# Antibody interface edits against Burkholderiales peptidase M4

The binder, an antibody Fv, covered a surface of Burkholderiales peptidase M4 made of loops, short strands and adjoining helical residues, where charged side chains lay among nonpolar ones. The target sequence may represent a single domain.

Target: MKILRLLLMSVLLASAAGGLRADDDDQHDRARAAMAAGQIKPLGEILYQVEQRYMGRVVKTELERDNEIWIYELKLLPPNGRVYKLKINAQTGRIIGSKGQVQEKR

Starting design: VH: QVQLVQSGAEVKKPGASVKVSCKASGYLSKKDTINWVRQAPGQGLEWMGDILMDAGITQYDKKFQGRVTMTRDTSISTAYMELSRLRSDDTAVYYCARGNEGGKTSVGFDVWGQGTTVTVSS VL: DIQMTQSPSFLSASVGDRVTITCRASQGINKHLAWYQQKPEKAPKRLIYAASKLASGVPSRFSGSGSGTEFTLTISSLQPEDFATYYCQQLRWVTLTFGQGTKLEIK

Here is the predicted structure of the unmutated complex.
């Protein structure tokens, strides 16, 4: 089992230029194919749903693959400065893990 | 192999709160959720929300946002659902059910608790 | 939120009949759909997941099909124990919506 991270900097409009490892070209192609086929929820939809429920600005976004599951990992910077991460199944939009203190909106 | 066992029936007055427990026998994986589903008499199933058992992360249906709190105690493999400011139309059977968020497609709820009847009456 | 509409709401059938229940989603849900059976005074039981995959221990007379917005549960030859209420559930979105149910009764 290999975990591959595709580093996505806060990309709402700009295409990511470089920064991905060359040995990950097949994973980039699979990610593009999965998005084109509608298998992965678009990042904008994920961000919208997260911003409705969780405190903080998303400051970093990664797309990784684990055992045939695509995962968005989001780093959130809330007003109190205590960063935390959410792991989201990119195919379902449902949260599957976290790191740090998750801060929900009221 | 996993069984979900819920706390017993409750009778409450309007304005009160109720807290239902759901204990898992057997091992829960890191991506397992406990979902809460209610069913009013003669009505269909209504999803209320879930909790990711490992991380304690919750997701609520907006209908219950502000009135429901879902928690867990991992040391005893138990999830809790608390519903506040009860009304007579909260009278229902409340189920807990196991889901899993680790697959390519959500697989639904493979294990269900026996249900807990909550009656809200004056 | 995704609305799930089942049809028919009630169905009267005889043992041995082939029965079809449909479920329609207000938006596309790919194959993120499950079917449940519920008998009176009992918790629901999962029959089908991923639109078409049979859950463990479920008889092969049950089958599911569909993708996108239209889904079908089929019971190929009704048995006495199949008289129950059936629910579909969408699992594509954060809110996990059930259909309103289909009650299957003995004719």
């Amino acid at each position: 089992m290999k975990i591959l991270r595709l580093l996505l900097m806060s990309v709402l409009l700009a295409s990511a230029a470089g920064g991905l490892r060359a040995d990950d070209d097949d994973q980039h192609d699979r990610a593009r194919a999965a998005m084109a086929a509608g298998q992965i929820k678009p990042l904008g939809e994920i961000l919208y749903q997260v911003e409705q429920r969780y405190m903080g600005r998303v400051v970093k976004t990664e797309l990784e693959r684990d055992n045939e599951i695509w995962i968005y990992e989001l780093k959130l910077l809330p007003p109190n400065g205590r960063v935390y991460k959410l792991k989201i199944n990119a195919q379902t939009g449902r949260i599957i893990g976290s790191k740090g203190q998750v801060q929900e909106k009221r | 192999q996993v069984q979900l066992v819920q706390s017993g029936a409750e009778v409450k007055k309007p304005g009160a709160s109720v807290k239902v427990s759901c204990k898992a026998s057997g091992y829960l994986s890191k991506k397992d959720t406990i979902n809460w589903v209610r069913q009013a008499p003669g009505q269909g199933l209504e999803w209320m929300g879930d909790i990711l058992m490992d991380a304690g992360i919750t997701q609520y249906d907006k209908k219950f946002q502000g009135r429901v709190t879902m928690t867990r105690d991992t040391s005893i493999s138990t999830a809790y659902m608390e519903l506040s400011r009860l009304r007579s139309d909260d009278t229902a059977v409340y189920y807990c059910a196991r889901g899993n968020e680790g697959g390519k497609t959500s697989v639904g709820f493979d294990v269900w608790g026996q249900g807990t009847t909550v009656t809200v009456s004056s | 939120d995704i609305q799930m509409t089942q049809s028919p709401s009630f169905l009267s059938a005889s043992v041995g009949d082939r029965v079809t229940i449909t479920c329609r989603a207000s938006q596309g849900i790919n194959k993120h759909l499950a079917w449940y059976q519920q008998k009176p005074e009992k918790a629901p039981k999962r029959l089908i997941y991923a639109a078409s995959k049979l859950a463990s221990g479920v008889p092969s007379r049950f089958s599911g099909s569909g993708s996108g917005t239209e889904f079908t549960l089929t019971i190929s030859s009704l048995q006495p124990e199949d008289f129950a209420t059936y629910y579909c559930q969408q699992l594509r979105w954060v809110t996990l919506t059930f259909g309103q149910g289909t009650k299957l009764e003995i004719k």

All structures and effects on binding described here were computed, and none was measured. Residues were numbered sequentially along each chain rather than by an antibody convention. Each variant was built on, and compared with, the best design so far, called the working design.

## Heavy-chain p.Asp50Tyr/p.Thr58Asn/p.Lys104Asn

In CDR-H2, Asp50 had formed a salt bridge with target Arg94, and Thr58 had hydrogen-bonded to target Tyr54 and Glu104. In CDR-H3, Lys104 had paired with target Glu68 and bonded through its backbone to target Gln91. With all three replaced, the modelled interface improved, and the variant became the working design.

Tyr50 lay against target Arg94 and hydrogen-bonded to the target Ile95 backbone. Asn58 bonded to target Arg53, while Asn104 stayed against target Glu68 without a salt bridge. This variant alone could not apportion the gain.

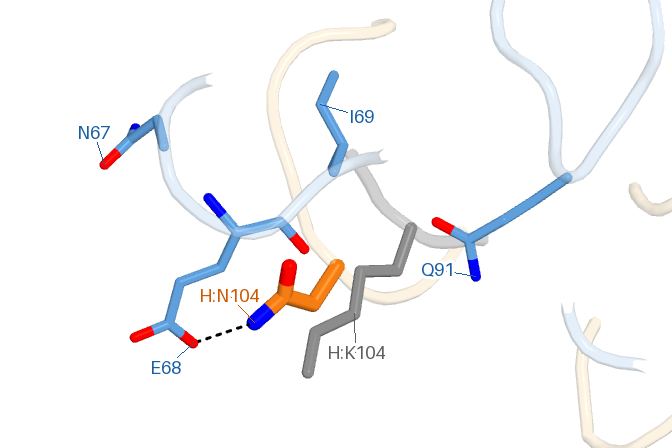
Heavy-chain p.Lys104Asn near target Glu68 and Gln91, with the old side chain gray, the new one orange and target residues blue. The close-ups each come from a single predicted structure, whose polar contacts are dashed; a bond that most other predictions lack is treated as absent in the text.

## Light-chain p.Trp93Pro

Trp93 in CDR-L3 had rested on target Lys41 and Glu45, with a backbone hydrogen bond to target Arg94. Proline was computed to be highly unfavorable and was discarded. No reliable pose emerged, but losing the broad ring and constraining the backbone could both have contributed.

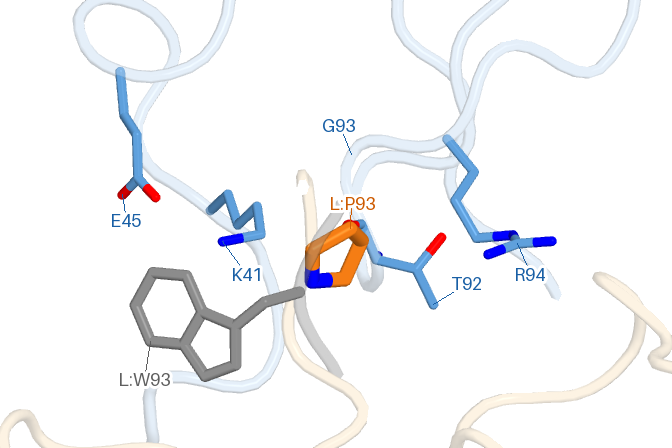
Light-chain p.Trp93Pro with target Lys41, Glu45 and Arg94.

## Heavy-chain p.Glu101Tyr

Glu101 in CDR-H3 had made a salt bridge with target Arg94 and contacted target Ile96. Tyrosine was predicted to diminish binding, so glutamate stayed. The ring kept the Ile96 contact but lost Arg94, suggesting that the negative charge mattered here.

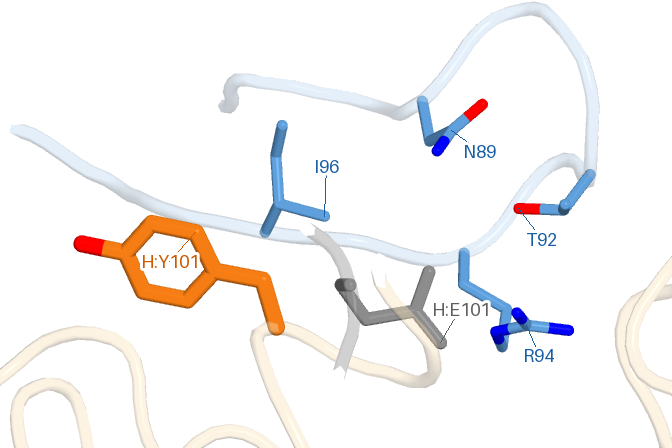
Heavy-chain p.Glu101Tyr with target Asn89, Arg94 and Ile96.

## Light-chain p.Leu96Trp

Tryptophan replaced CDR-L3 Leu96, which had sat against target Arg94. The variant was far inferior by the score and was dropped. Its placement on the target was uncertain, so crowding by the larger ring remained only a possible explanation.

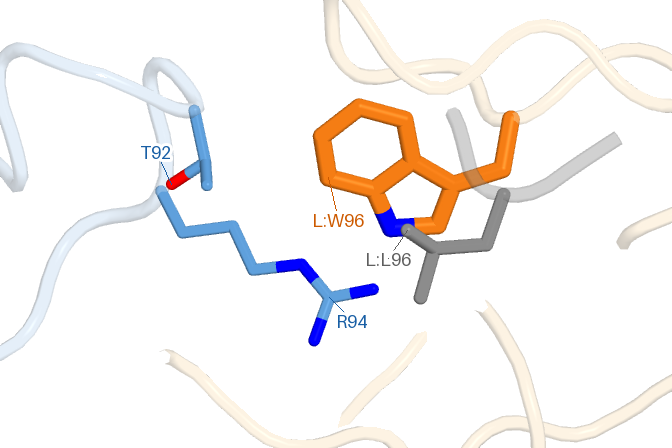
Light-chain p.Leu96Trp with target Thr92 and Arg94.

## Heavy-chain p.Thr105Tyr

Thr105 in CDR-H3 had made no consistent contact with the target. With tyrosine there, the modelled interaction got stronger, and the edit was carried forward.

Tyr105 only grazed target Gln91. Elsewhere, heavy-chain Lys31 gained a salt bridge with target Asp66 and contact with target Ile69, and heavy-chain Ser106 hydrogen-bonded to target Arg94. The benefit may therefore have been indirect.

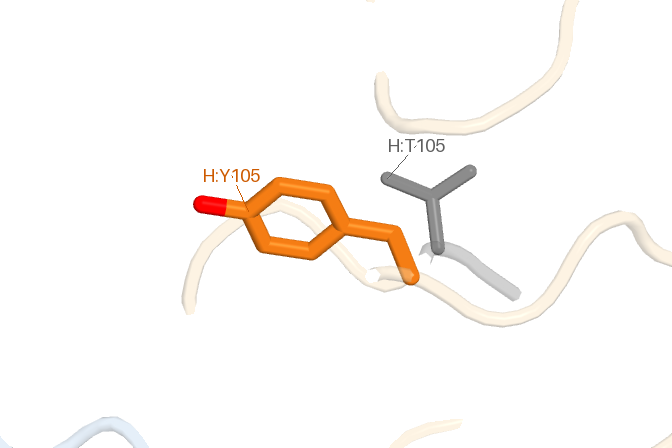
Heavy-chain p.Thr105Tyr, with no target residue near enough to be drawn.

## Heavy-chain p.Tyr50Asp

This edit restored the starting aspartate where Tyr50 had contacted target Arg94 and the target Ile95 backbone. The modelled interface deteriorated sharply, and tyrosine was retained.

Asp50 regained its salt bridge, but the binder shifted, and heavy-chain Ser106 and light-chain Leu91 lost their hydrogen bonds to target Arg94. An aromatic ring, which can lie against arginine's flat charged group, apparently suited this position better than an opposite charge.

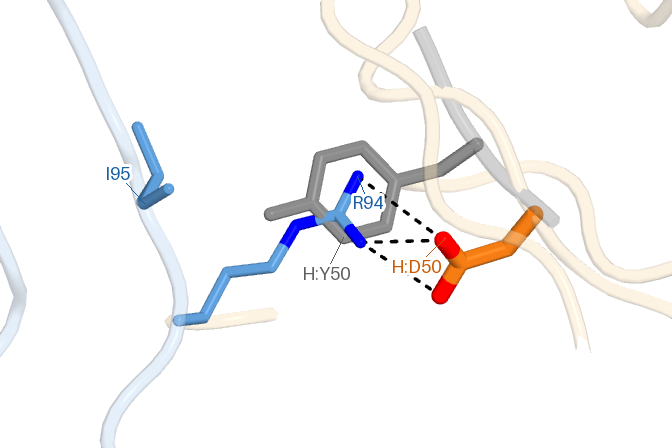
Heavy-chain p.Tyr50Asp with target Arg94 and Ile95.

## Heavy-chain p.Tyr50Asp/p.Tyr105Pro and light-chain p.Leu96Lys

Heavy-chain Tyr50 and light-chain Leu96 had both pressed against target Arg94, while heavy-chain Tyr105 had brushed target Gln91. Replacing them together was computed to be very unfavorable, and none of the edits was kept.

In a shifted pose, Asp50 paired with target Arg94, Pro105 contacted target Thr92, and Lys96 just reached that threonine. Asp50 had been costly alone, so the effects of the other edits could not be determined.

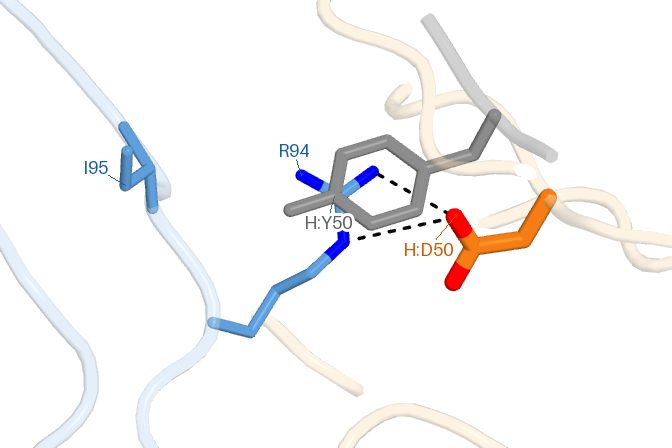
Heavy-chain p.Tyr50Asp in the combined variant, with target Arg94 and Ile95.

## Heavy-chain p.Glu101Asp

Aspartate shortened the side chain of Glu101, which had engaged target Asn89, Arg94 and Ile96. The edit was predicted to boost binding and entered the working design.

Asp101 kept the salt bridge and packed against target Arg94. Its backbone and that of heavy-chain Gly103 hydrogen-bonded to target Asn89, although heavy-chain Lys31 lost its bridge to target Asp66. The shorter acid may have let the loop settle closer while preserving the charge pair.

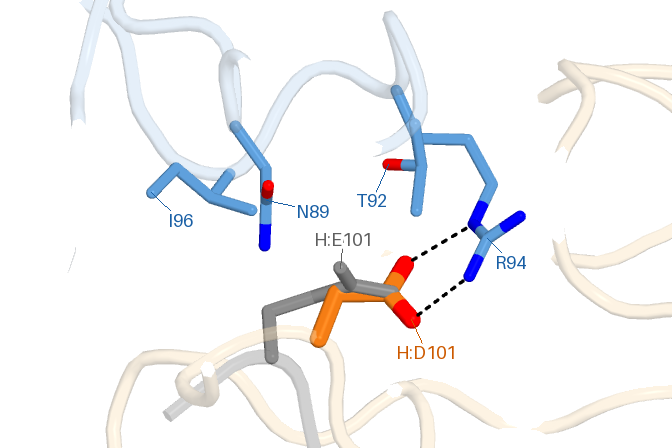
Heavy-chain p.Glu101Asp with target Asn89, Arg94 and Ile96.

## Heavy-chain p.Tyr50Asp alongside Asp101

Tyr50, still lying against target Arg94, was changed to aspartate in the updated working design. The modelled interaction got much weaker, and the edit was rejected. No dependable pose was available to interpret, but the result agreed with the earlier preference for a ring.

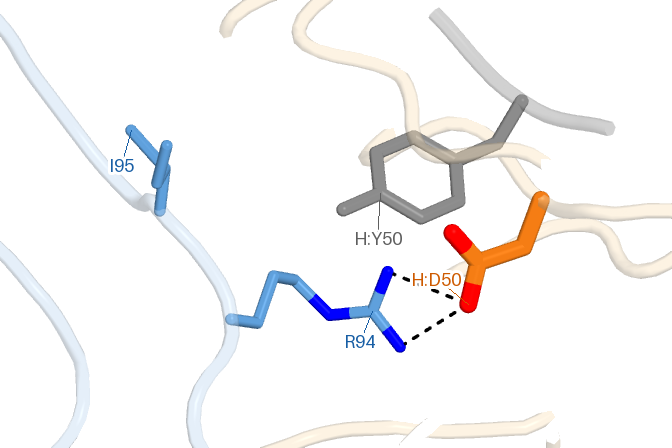
Heavy-chain p.Tyr50Asp beside target Arg94 and Ile95.

## Heavy-chain p.Gly103Ser

Gly103 in CDR-H3 had hydrogen-bonded through its backbone to target Asn89. The serine variant was inferior by the score and was set aside. Ser103 lacked that bond and only skimmed target Ile69 and Asn89, while heavy-chain Asp101 moved its packing from target Arg94 to Ile96. Adding a side chain probably disturbed this version of the loop.

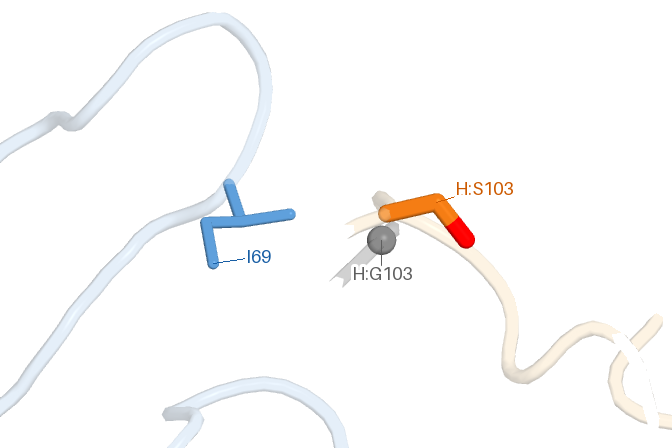
Heavy-chain p.Gly103Ser with target Ile69.

## Heavy-chain p.Asn58Thr

Asn58 had bonded to target Arg53 through both backbone and side chain. Restoring threonine left predicted binding about the same, and asparagine stayed. Thr58 kept only the backbone bond, suggesting that the side-chain bond contributed little.

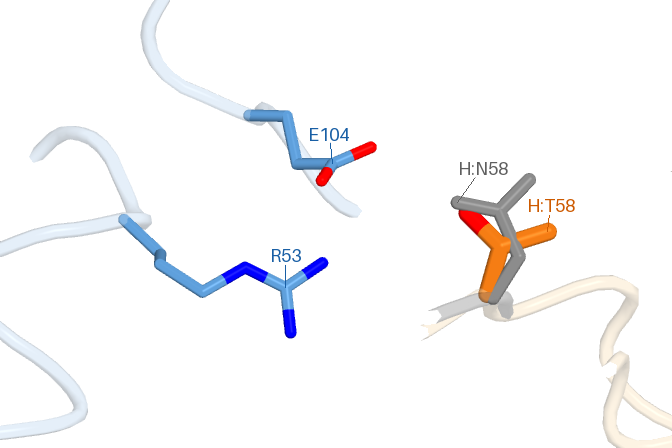
Heavy-chain p.Asn58Thr with target Arg53 and Glu104.

## Heavy-chain p.Leu52Ile/p.Asp101Glu/p.Gly103Ser/p.Asn104Leu

Leu52 in CDR-H2 had contacted target Ile96. In CDR-H3, Asp101 had engaged target Arg94 and Asn89, Gly103 had bonded to that same asparagine, and Asn104 had touched target Glu68, Ile69 and Gln91. The combination was computed to be favorable and became the working design.

Ile52 remained on target Ile96. Glu101 kept the salt bridge, reached target Ile96 and added a side-chain bond to target Asn89. Ser103 made only glancing contacts, while Leu104 lay against target Gln39 and Gln91 and made a backbone bond to target Glu68. Heavy-chain Lys31 regained its bridge to target Asp66.

Glu101 and Ser103 had each been the poorer choice in single comparisons. Their effects may have depended on their neighbors, or the other edits may have outweighed them.

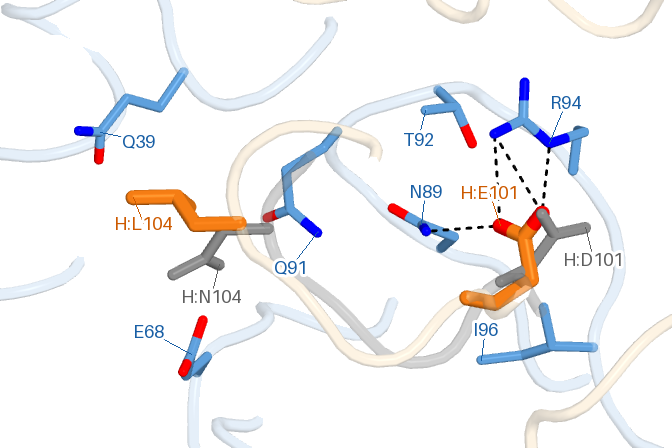
Heavy-chain p.Asp101Glu/p.Asn104Leu with target Gln39, Glu68, Asn89, Gln91, Arg94 and Ile96.

## Heavy-chain p.Tyr50Trp

Tryptophan enlarged the ring with which Tyr50 had met target Arg94. The edit was computed to be roughly neutral and was not adopted. Trp50 made the same contact, consistent with a need for an aromatic face rather than tyrosine's hydroxyl.

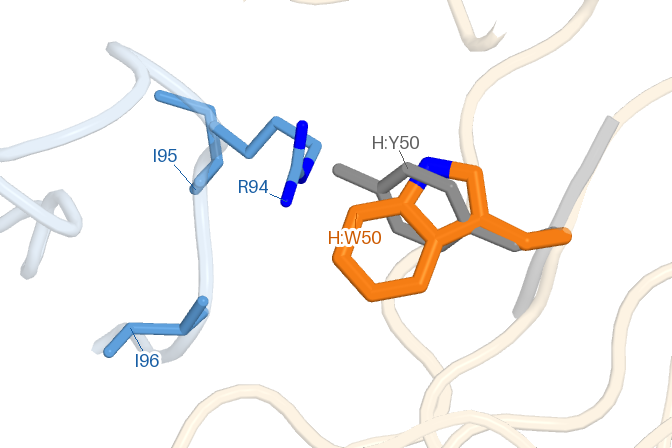
Heavy-chain p.Tyr50Trp with target Arg94, Ile95 and Ile96.

## Heavy-chain p.Ile57Gln

Ile57 in CDR-H2 had covered target Ile95, Gly97 and Ser98. Glutamine was predicted to diminish binding greatly, so isoleucine remained. Gln57 still touched target Ile95 and hydrogen-bonded to Ser98, but that bond apparently could not compensate for losing a branched, nonpolar side chain.

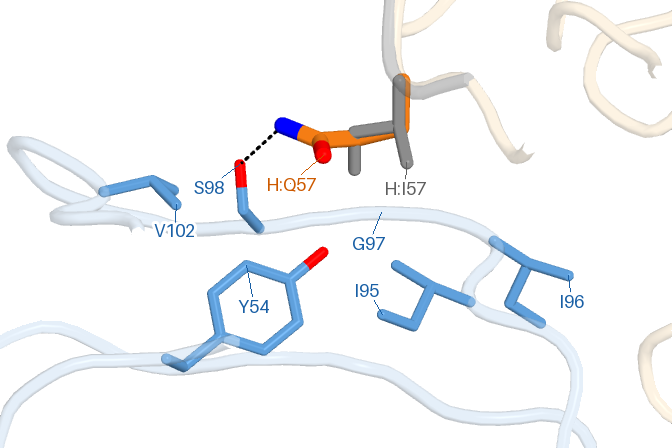
Heavy-chain p.Ile57Gln with target Ile95, Gly97 and Ser98.

## Heavy-chain p.Lys31Arg

Lys31 in CDR-H1 had paired with target Asp66 and leaned on target Ile69. The arginine variant was about level by the score, and lysine was kept. Arg31 preserved the salt bridge and contacted target Ile96 instead, suggesting that either positive side chain served.

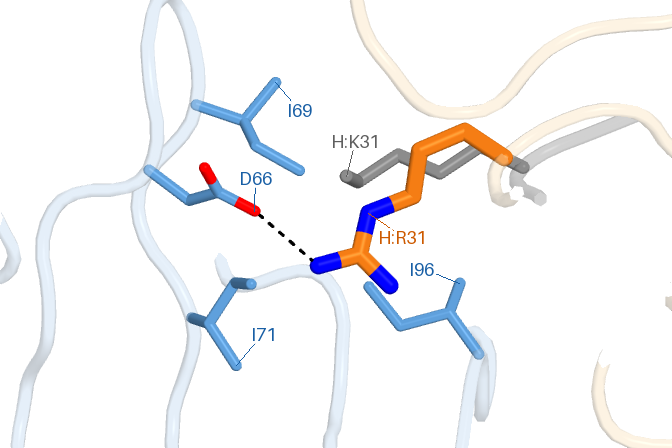
Heavy-chain p.Lys31Arg with target Asp66, Ile69 and Ile96.

## Heavy-chain p.Ile57Gln/p.Asn58Trp and light-chain p.Arg92Glu

Heavy-chain Ile57 had covered target Ile95, Gly97 and Ser98, while heavy-chain Asn58 by now scarcely reached target Arg53. Light-chain Arg92 in CDR-L3 had bonded to the backbones of target Gly38 and Gln91, close to the like charge of target Lys41. With the three edits, the modelled interface deteriorated severely, and the working design stood.

Gln57 bonded to target Ser98, Trp58 contacted target Glu104, and Glu92 formed a salt bridge with target Lys41 but lost arginine's hydrogen bonds. Gln57 could have explained the decline by itself, leaving the value of the other edits unresolved.

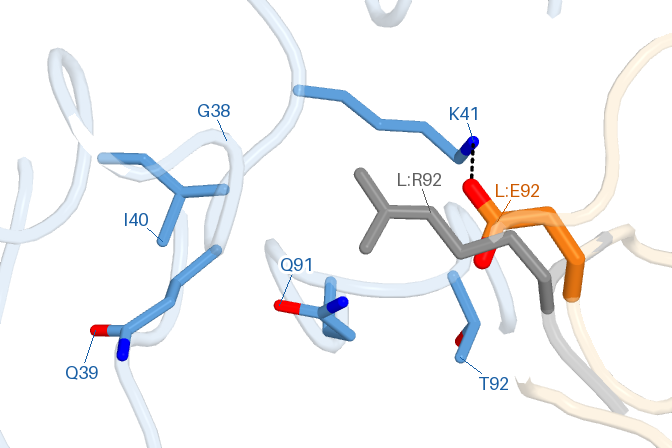
Light-chain p.Arg92Glu with target Gly38, Lys41 and Gln91.

## The resulting design

The best design overall carried heavy-chain p.Asp50Tyr/p.Leu52Ile/p.Thr58Asn/p.Gly103Ser/p.Lys104Leu/p.Thr105Tyr and an unchanged light chain. It was far superior to the start by the score, and its interface was predicted with confidence.

Final design: VH: QVQLVQSGAEVKKPGASVKVSCKASGYLSKKDTINWVRQAPGQGLEWMGYIIMDAGINQYDKKFQGRVTMTRDTSISTAYMELSRLRSDDTAVYYCARGNEGSLYSVGFDVWGQGTTVTVSS VL: DIQMTQSPSFLSASVGDRVTITCRASQGINKHLAWYQQKPEKAPKRLIYAASKLASGVPSRFSGSGSGTEFTLTISSLQPEDFATYYCQQLRWVTLTFGQGTKLEIK

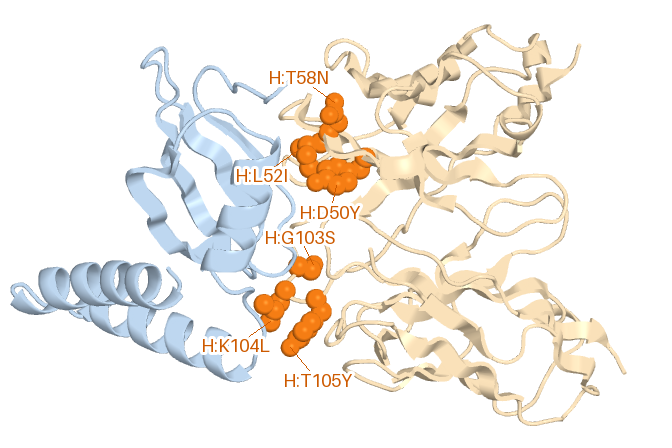
The whole final complex, with the target pale blue, the binder pale orange and side chains that differ from the start as orange spheres.

## What the predictions favored

The predictions favored surrounding target Arg94 with an aromatic ring at heavy-chain 50, an acid at heavy-chain 101 and leucine at light-chain 96. Light-chain Trp93 added a backbone bond to that arginine while covering target Lys41 and Glu45. Nearby, target Ile95 to Ser98 suited nonpolar partners, with heavy-chain Ile57 strongly preferred to glutamine.

Heavy-chain 31 accepted lysine or arginine, and heavy-chain 58 asparagine or threonine. Tyrosine was favored over threonine at heavy-chain 105, while positions 101 to 104 of that loop were best judged together.

The substitutions to avoid were heavy-chain Asp50, Gln57 and Tyr101, and light-chain Pro93 and Trp96. At heavy-chain 50 and 57 in particular, the predictions favored preserving aromatic or nonpolar packing over trading it for a salt bridge or hydrogen bond.